# Nanobody substitutions at a helical site on a lipoprotein

A tyrosine on a helix of the target, a lipoprotein, lay against CDR2 of the starting nanobody, which met it through both hydrogen bonds and side-chain packing.

Target sequence: MKALAALSLTLLLTACMSNDVQKAENTLKLFHCTGIESSQMQHNSVTQYYEHSLYSSKSKAESYIEQYKNGEESFEIPLSEVVTQQYELYKSACQNLGGIPAKEPS

Starting nanobody: EVQLVESGGGVVQPGGSLRLSCAASGFTLRSQILYWYRQAAGIERELIASISILGSTWYVDSVKGRFTISRDNSENTMYLQMNSLRAEDTGLYYCTAERLPPRRRRPGSYFYWGQGTLVTVSS

Backbone model:
Amino acid sequence: MKALAALSLTLLLTACMSNDVQKAENTLKLFHCTGIESSQMQHNSVTQYYEHSLYSSKSKAESYIEQYKNGEESFEIPLSEVVTQQYELYKSACQNLGGIPAKEPS
Amino acid sequence: EVQLVESGGGVVQPGGSLRLSCAASGFTLRSQILYWYRQAAGIERELIASISILGSTWYVDSVKGRFTISRDNSENTMYLQMNSLRAEDTGLYYCTAERLPPRRRRPGSYFYWGQGTLVTVSS
């Protein structure tokens, strides 16, 4: 009973942490943008800004997940929420470039 | 002490090549987003290349196809291979590593900066 209760509590805590990481990794799969017609897009400072924003928001999401897995720095909000904040930036950049953000994991 | 040190700059003729290195000490580059900036005299620093922790890259249009950013996490070092150099590539080249603070209600990032290495392209 005592050993089973302790094991059950450990499994519950592990499942909660695994769920948050799973949500974050699933959200990372949404970081793709389609439908940008590069041959018709004007290459200027505005489009370069948004192109880097696509790259940067995805790179930051990846960095946060890696930092969490390595035990680096504490997070005051769940990892999945941090990654979702980056996805909101990614989606905005995609739309500003005339692209179609993902609605399903790729 | 946290430090980034660039090396490999020098004088080269147009069309030539240089390879810049950026060595980190006091922290690991493994989980950092890495960048190269350059600054010509009298101009603001310009972001020219980025590389993610997974190795995906981004380049400003003026260097695409000529410059290649790479990382070697086992040596705690980043590189910039510069080919087909032009006079407009002359400038002071800095490496940076972006350290992201813990997520809170006030977002923000910290950058570690090197001292720069000078690249001069002249005939």

While CDR2 covered this residue, Tyr55, CDR3 reached from target Lys60 to the loop carrying Glu73, Phe75 and Glu76. All structures and binding outcomes here were predicted by computer, not measured. Each candidate was made from, and compared with, the best design so far, called the parent.

## S52H/I53Y

In CDR2, Ser52 made a backbone hydrogen bond with target Tyr55, and Ile53 rested against target Ser63. The calculation strongly disfavored the pair and gave no reliable complex. Two rings may have crowded the helix, though their effects were not separated.

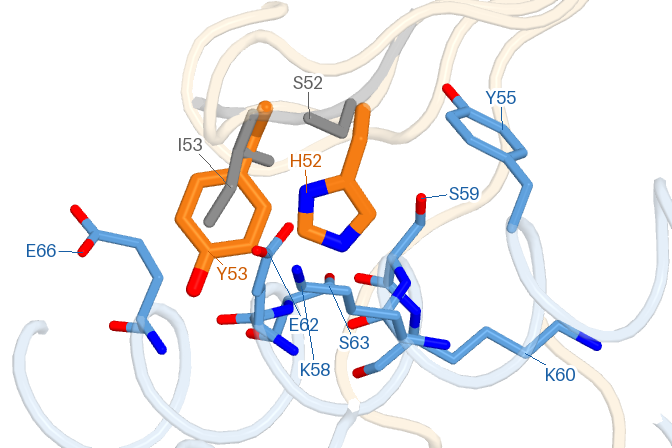
S52H/I53Y laid onto the parent's pose near target Tyr55, Ser59 and Ser63, with old side chains gray, new ones orange and target residues blue. Dashes in these pictures mark polar contacts in a single prediction; some don't hold up in repeat predictions, and the text doesn't count them.

## S52T

This substitution added a methyl group to binder Ser52, the hydrogen-bonding partner of target Tyr55. The modelled interaction became much weaker. The nanobody could not be placed with confidence, suggesting little room for branching here.

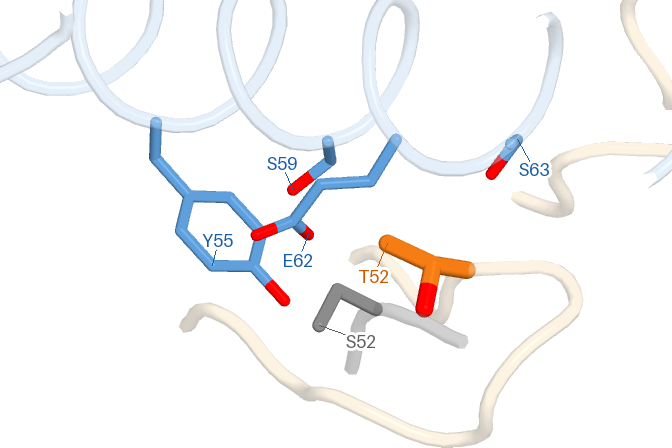
S52T beside target Tyr55, Ser59, Glu62 and Ser63.

## S52V/I53H

Valine and histidine replaced the CDR2 residues touching target Tyr55 and Ser63. The candidate underperformed in silico, though less severely than the previous two. No dependable pose emerged; valine branches like threonine and may have met the same constraint.

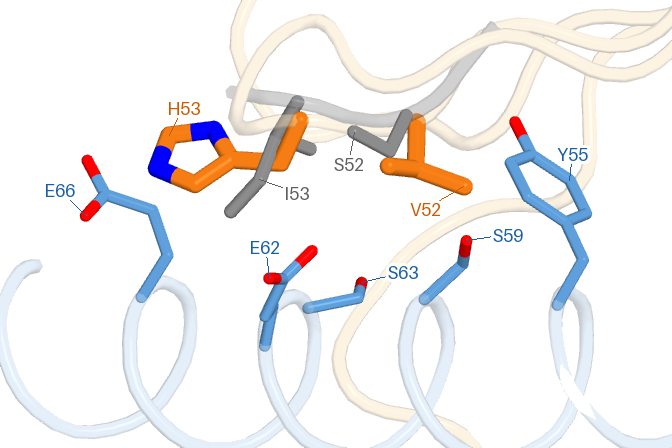
S52V/I53H laid onto the parent's pose near target Tyr55, Ser63 and Glu66.

## S50W/R103T

Ser50 in CDR2 hydrogen-bonded to target His52 and lay against Tyr55, while Arg103 in CDR3 contacted target Tyr64, Phe75, Glu76, Val82 and Gln85. Replacing both was expected to reduce affinity sharply. The binding mode was unresolved, and either tryptophan's bulk or the loss of arginine's reach could have been responsible.

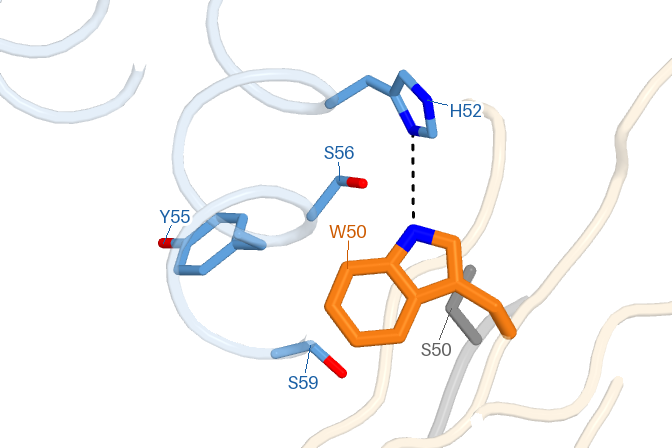
S50W near target His52, Tyr55 and Ser59.

## P101L

Pro101 in CDR3 only grazed target Tyr64. The leucine candidate was predicted to bind more tightly and became the parent.

Leu101 itself just brushed target Tyr64 and Glu73, but other contacts shifted. Binder Ser31 gained a hydrogen bond to target Glu72, binder Arg99 met Glu73, and binder Pro102 paired backbones with Glu76, while binder Ser50 lost its bond to His52. Removing proline's backbone restriction probably let the loop settle differently.

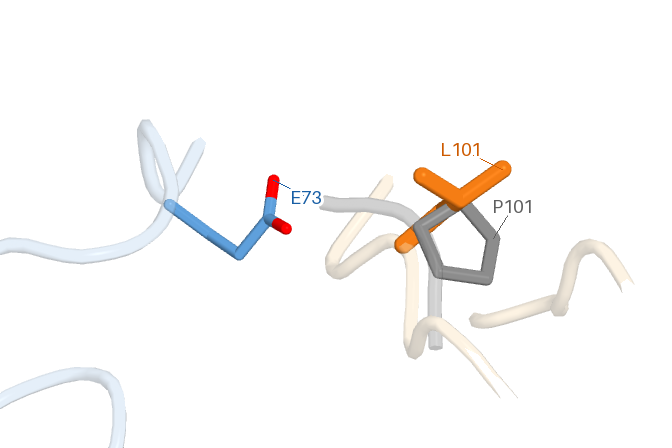
P101L near target Glu73.

## S50M/W58I

Both CDR2 residues lay against target Tyr55, with Ser50 also hydrogen-bonding to it and Trp58 covering target His52. This candidate fell far below the parent in silico and yielded no trustworthy pose. Methionine may have overfilled serine's space, or isoleucine may have been a poor replacement for a broad aromatic face.

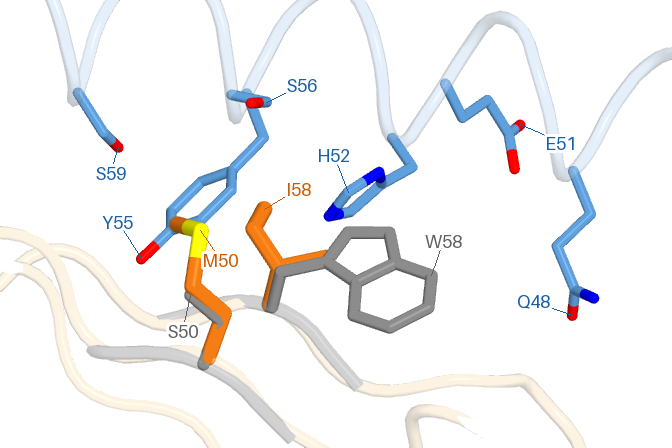
S50M/W58I laid onto the parent's pose around target His52 and Tyr55.

## S52R/R103H

Binder Ser52 contacted target Tyr55 and Ser59, whereas binder Arg103 now only skimmed Glu76 and Ile77. Predicted binding was much weaker after the substitutions. The complex was uncertain, again consistent with limited room at position 52, although R103H could have contributed.

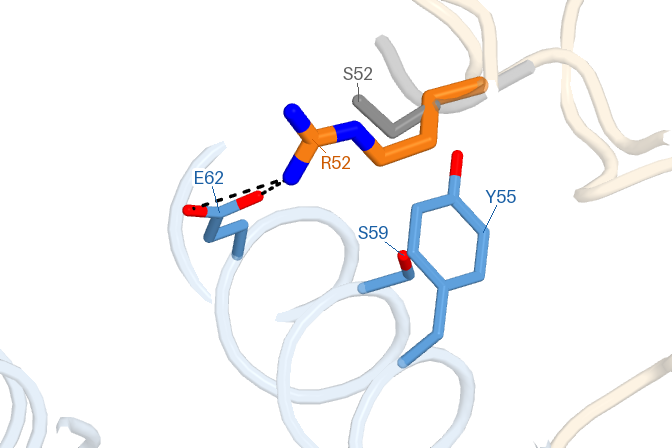
S52R beside target Tyr55, Ser59 and Glu62.

## R30Y/I33Y

In CDR1, Arg30 formed a salt bridge with target Glu72, and Ile33 sat against target Ser59, Lys60 and Ser63. The two tyrosines were heavily disfavored by the calculation. Without a reliable structure, a lost charge pair and crowding at the helix both remained plausible causes.

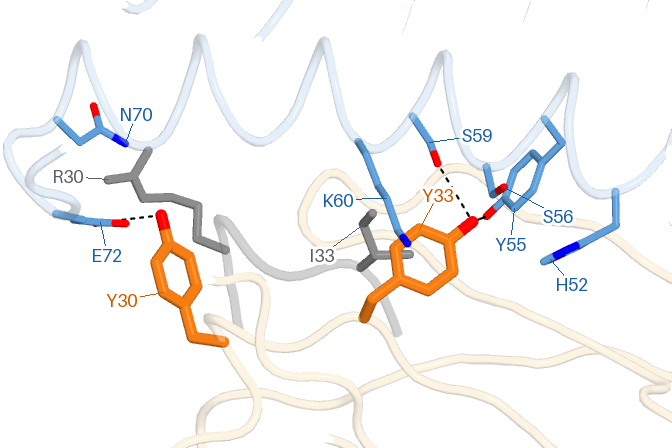
R30Y/I33Y with target Ser59, Lys60 and Glu72.

## S50L/L100H

Binder Ser50 bonded to target Tyr55, and Leu100 in CDR3 nestled among target Lys60, Ser63 and Tyr64. The modelled interaction weakened greatly, leaving no well-defined pose. Leucine may have been too large at position 50, or polar histidine ill suited to the lysine's hydrocarbon stem and the neighbouring ring.

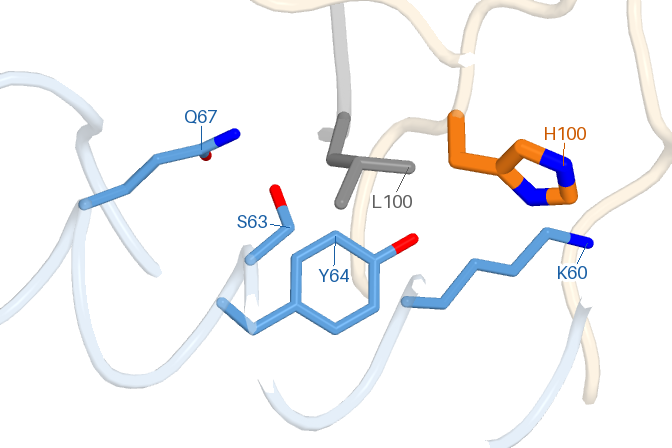
L100H among target Lys60, Ser63, Tyr64 and Gln67.

## S31G/L54F

Ser31 in CDR1 hydrogen-bonded to target Gln67 and Glu72, and Leu54 in CDR2 leaned on target Glu62. Predicted affinity was essentially unchanged, so the parent was retained. Phe54 kept the Glu62 contact, while Gly31 lost both bonds. Packing by binder Ser52 on Ser59 and by binder Arg99 on Glu73 also disappeared. These contacts may have been dispensable, or the substitutions offset each other.

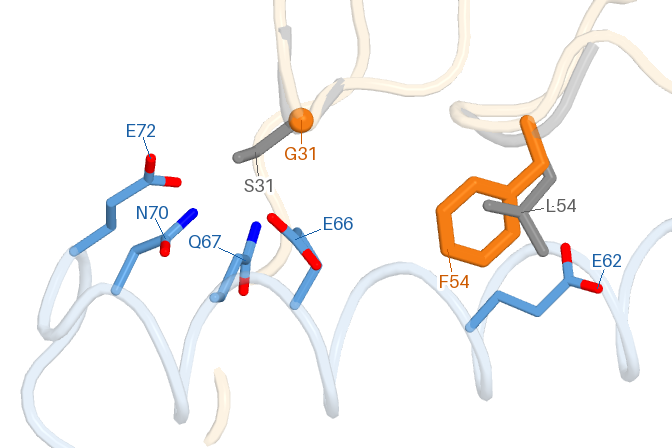
S31G/L54F near target Glu62, Gln67 and Glu72.

## R104K

Arg104 in CDR3 hydrogen-bonded to target Glu76 through both backbone and side chain, and touched Ile77. Lysine performed about equally in silico and was not carried forward. It preserved the backbone bond and the Ile77 packing, suggesting that arginine's side-chain bond added little.

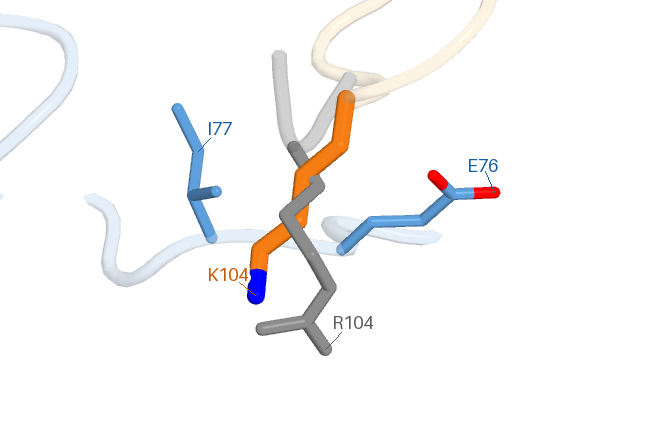
R104K beside target Glu76 and Ile77.

## T57A/P102A

Thr57 in CDR2 scarcely reached target Tyr55; Pro102 in CDR3 contacted target Tyr64, Glu73 and Phe75 and paired backbones with Glu76. The alanines were expected to enhance affinity, and both entered the parent.

Ala57 remained marginal. Ala102 kept only the Phe75 and Glu76 contacts, but binder Leu101 gained a backbone hydrogen bond to target Tyr64. A less constrained CDR3 could explain the gain, although neither substitution was tested alone.

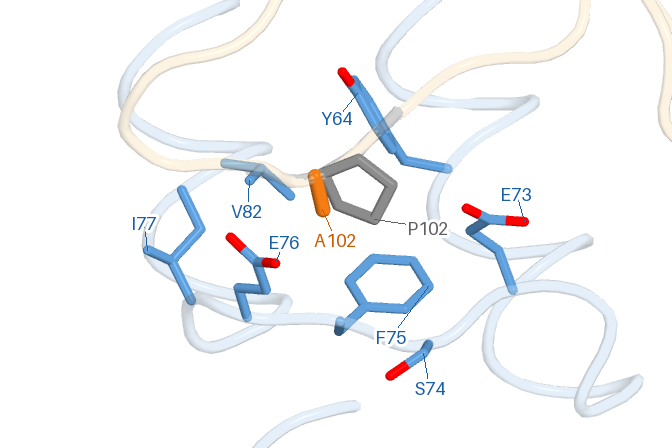
P102A with target Tyr64, Glu73, Phe75 and Glu76.

## S52T/S56G

Both CDR2 serines made backbone hydrogen bonds with target Tyr55, and Ser52 also touched target Ser59. The candidate was predicted to bind far more weakly. Those contacts survived, but Thr52 now pressed against Tyr55, and binder Leu54 lost its contact with target Glu62. The added methyl may have displaced the turn, in keeping with S52T alone, and glycine may have loosened it.

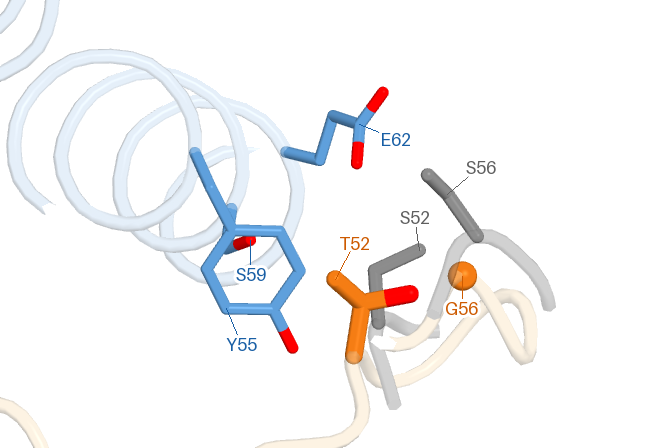
S52T/S56G near target Tyr55, Ser59 and Glu62.

## S31G/R104G

In this parent, binder Ser31 contacted target Ser63, Glu66, Gln67 and Glu72, and binder Arg104 engaged Glu76 and Ile77. The double glycine candidate underperformed by a wide margin in silico.

The glycines kept only backbone bonds, to Ser63 and Glu76 respectively, while binder Pro107 came against Ile77. Earlier tolerance of S31G alongside L54F pointed toward position 104, but Ser31 had since gained contacts, so either loss could have mattered.

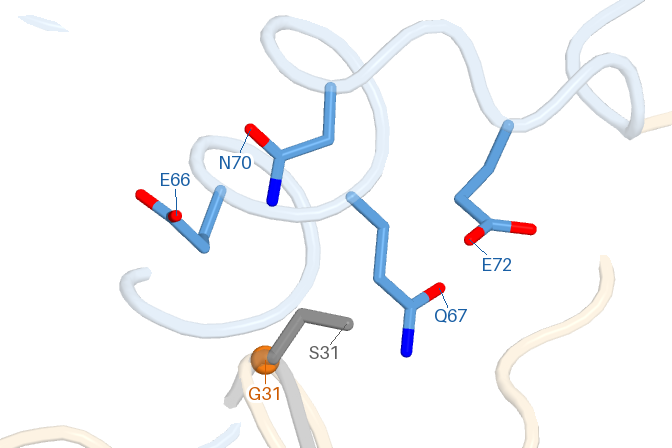
S31G near target Glu66, Gln67 and Glu72.

## Q32L/S56R

Gln32 in CDR1 lightly touched target Ser63, Gln67 and Glu72, and binder Ser56 offered only its backbone bond to target Tyr55. The modelled interaction grew stronger, making this candidate the parent.

Arg56 kept that bond and added a hydrogen bond to target Ser59, a salt bridge to Glu62 and packing against Lys58, despite their like charges. Leu32 stayed peripheral. Binder Arg99 gained a salt bridge to target Glu72, and binder Leu100 a backbone bond to Gln67. Binder Ser31 lost its bond to Gln67, binder Leu47 its contact with His52, and binder Glu98 its salt bridge to Lys60. Arginine's reach along the helix offered a plausible explanation, but Q32L may have shared in the gain.

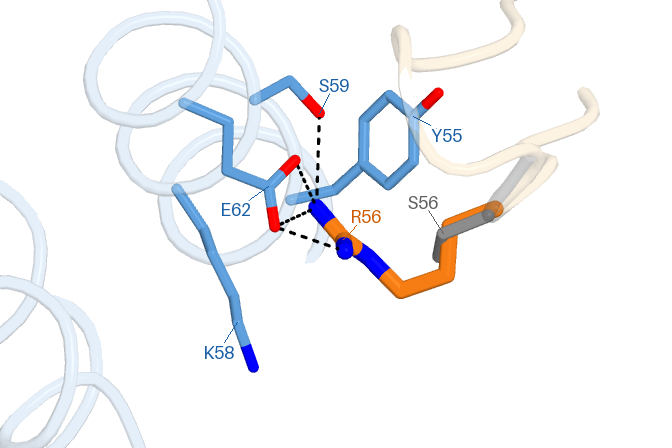
S56R with target Tyr55, Lys58, Ser59 and Glu62.

## L101I

Binder Leu101 engaged target Tyr64 through a backbone hydrogen bond. The calculation had no clear preference between the isomers, and the parent stood. Ile101 kept the bond, and binder Glu98 regained its salt bridge with target Lys60. Side-chain branching apparently mattered little for this backbone contact.

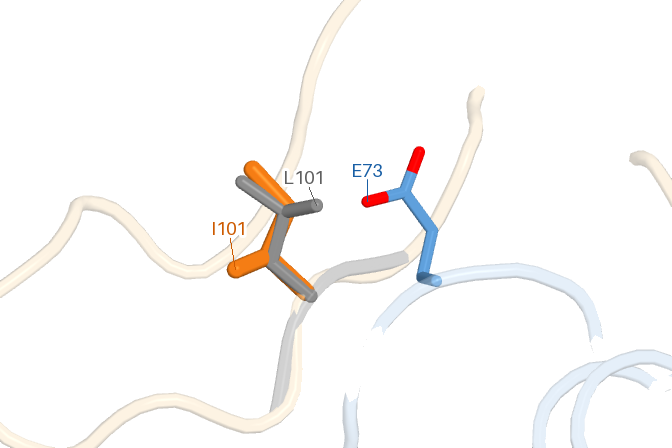
L101I near target Glu73.

## P101L/T57A/P102A/Q32L/S56R

The best design combined these substitutions and was predicted to bind far more tightly than the starting nanobody.

Final sequence: EVQLVESGGGVVQPGGSLRLSCAASGFTLRSLILYWYRQAAGIERELIASISILGRAWYVDSVKGRFTISRDNSENTMYLQMNSLRAEDTGLYYCTAERLLARRRRPGSYFYWGQGTLVTVSS

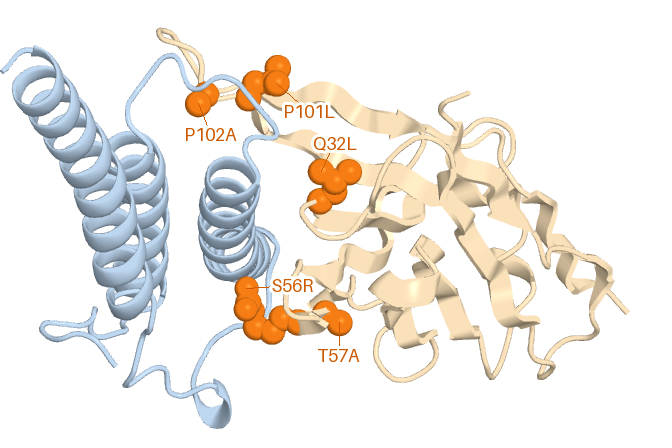
The final complex, with the target pale blue, the binder pale orange and side chains differing from the start as orange spheres.

Along the target helix, the predictions favored small serines at binder positions 50 and 52, with aromatic Trp58 covering target His52 and Tyr55. Aliphatic binder residues Ile33, Ile53 and Leu100 packed around target Ser63, and a long, positive side chain at binder position 56, introduced together with Leu32, reached target Glu62.

At the target's acidic loop, the preferred design had binder Ser31 bonded to Glu72, binder Arg99 paired with Glu72 and Glu73, and the CDR3 backbone bonded to Glu76. Leucine or isoleucine suited position 101, alanine suited 102 when paired with T57A, and arginine or lysine suited 104.

The calculations disfavored every candidate that enlarged binder Ser50 or Ser52, although only S52T was isolated. They also argued against paired tyrosines at binder positions 30 and 33 and paired glycines at 31 and 104.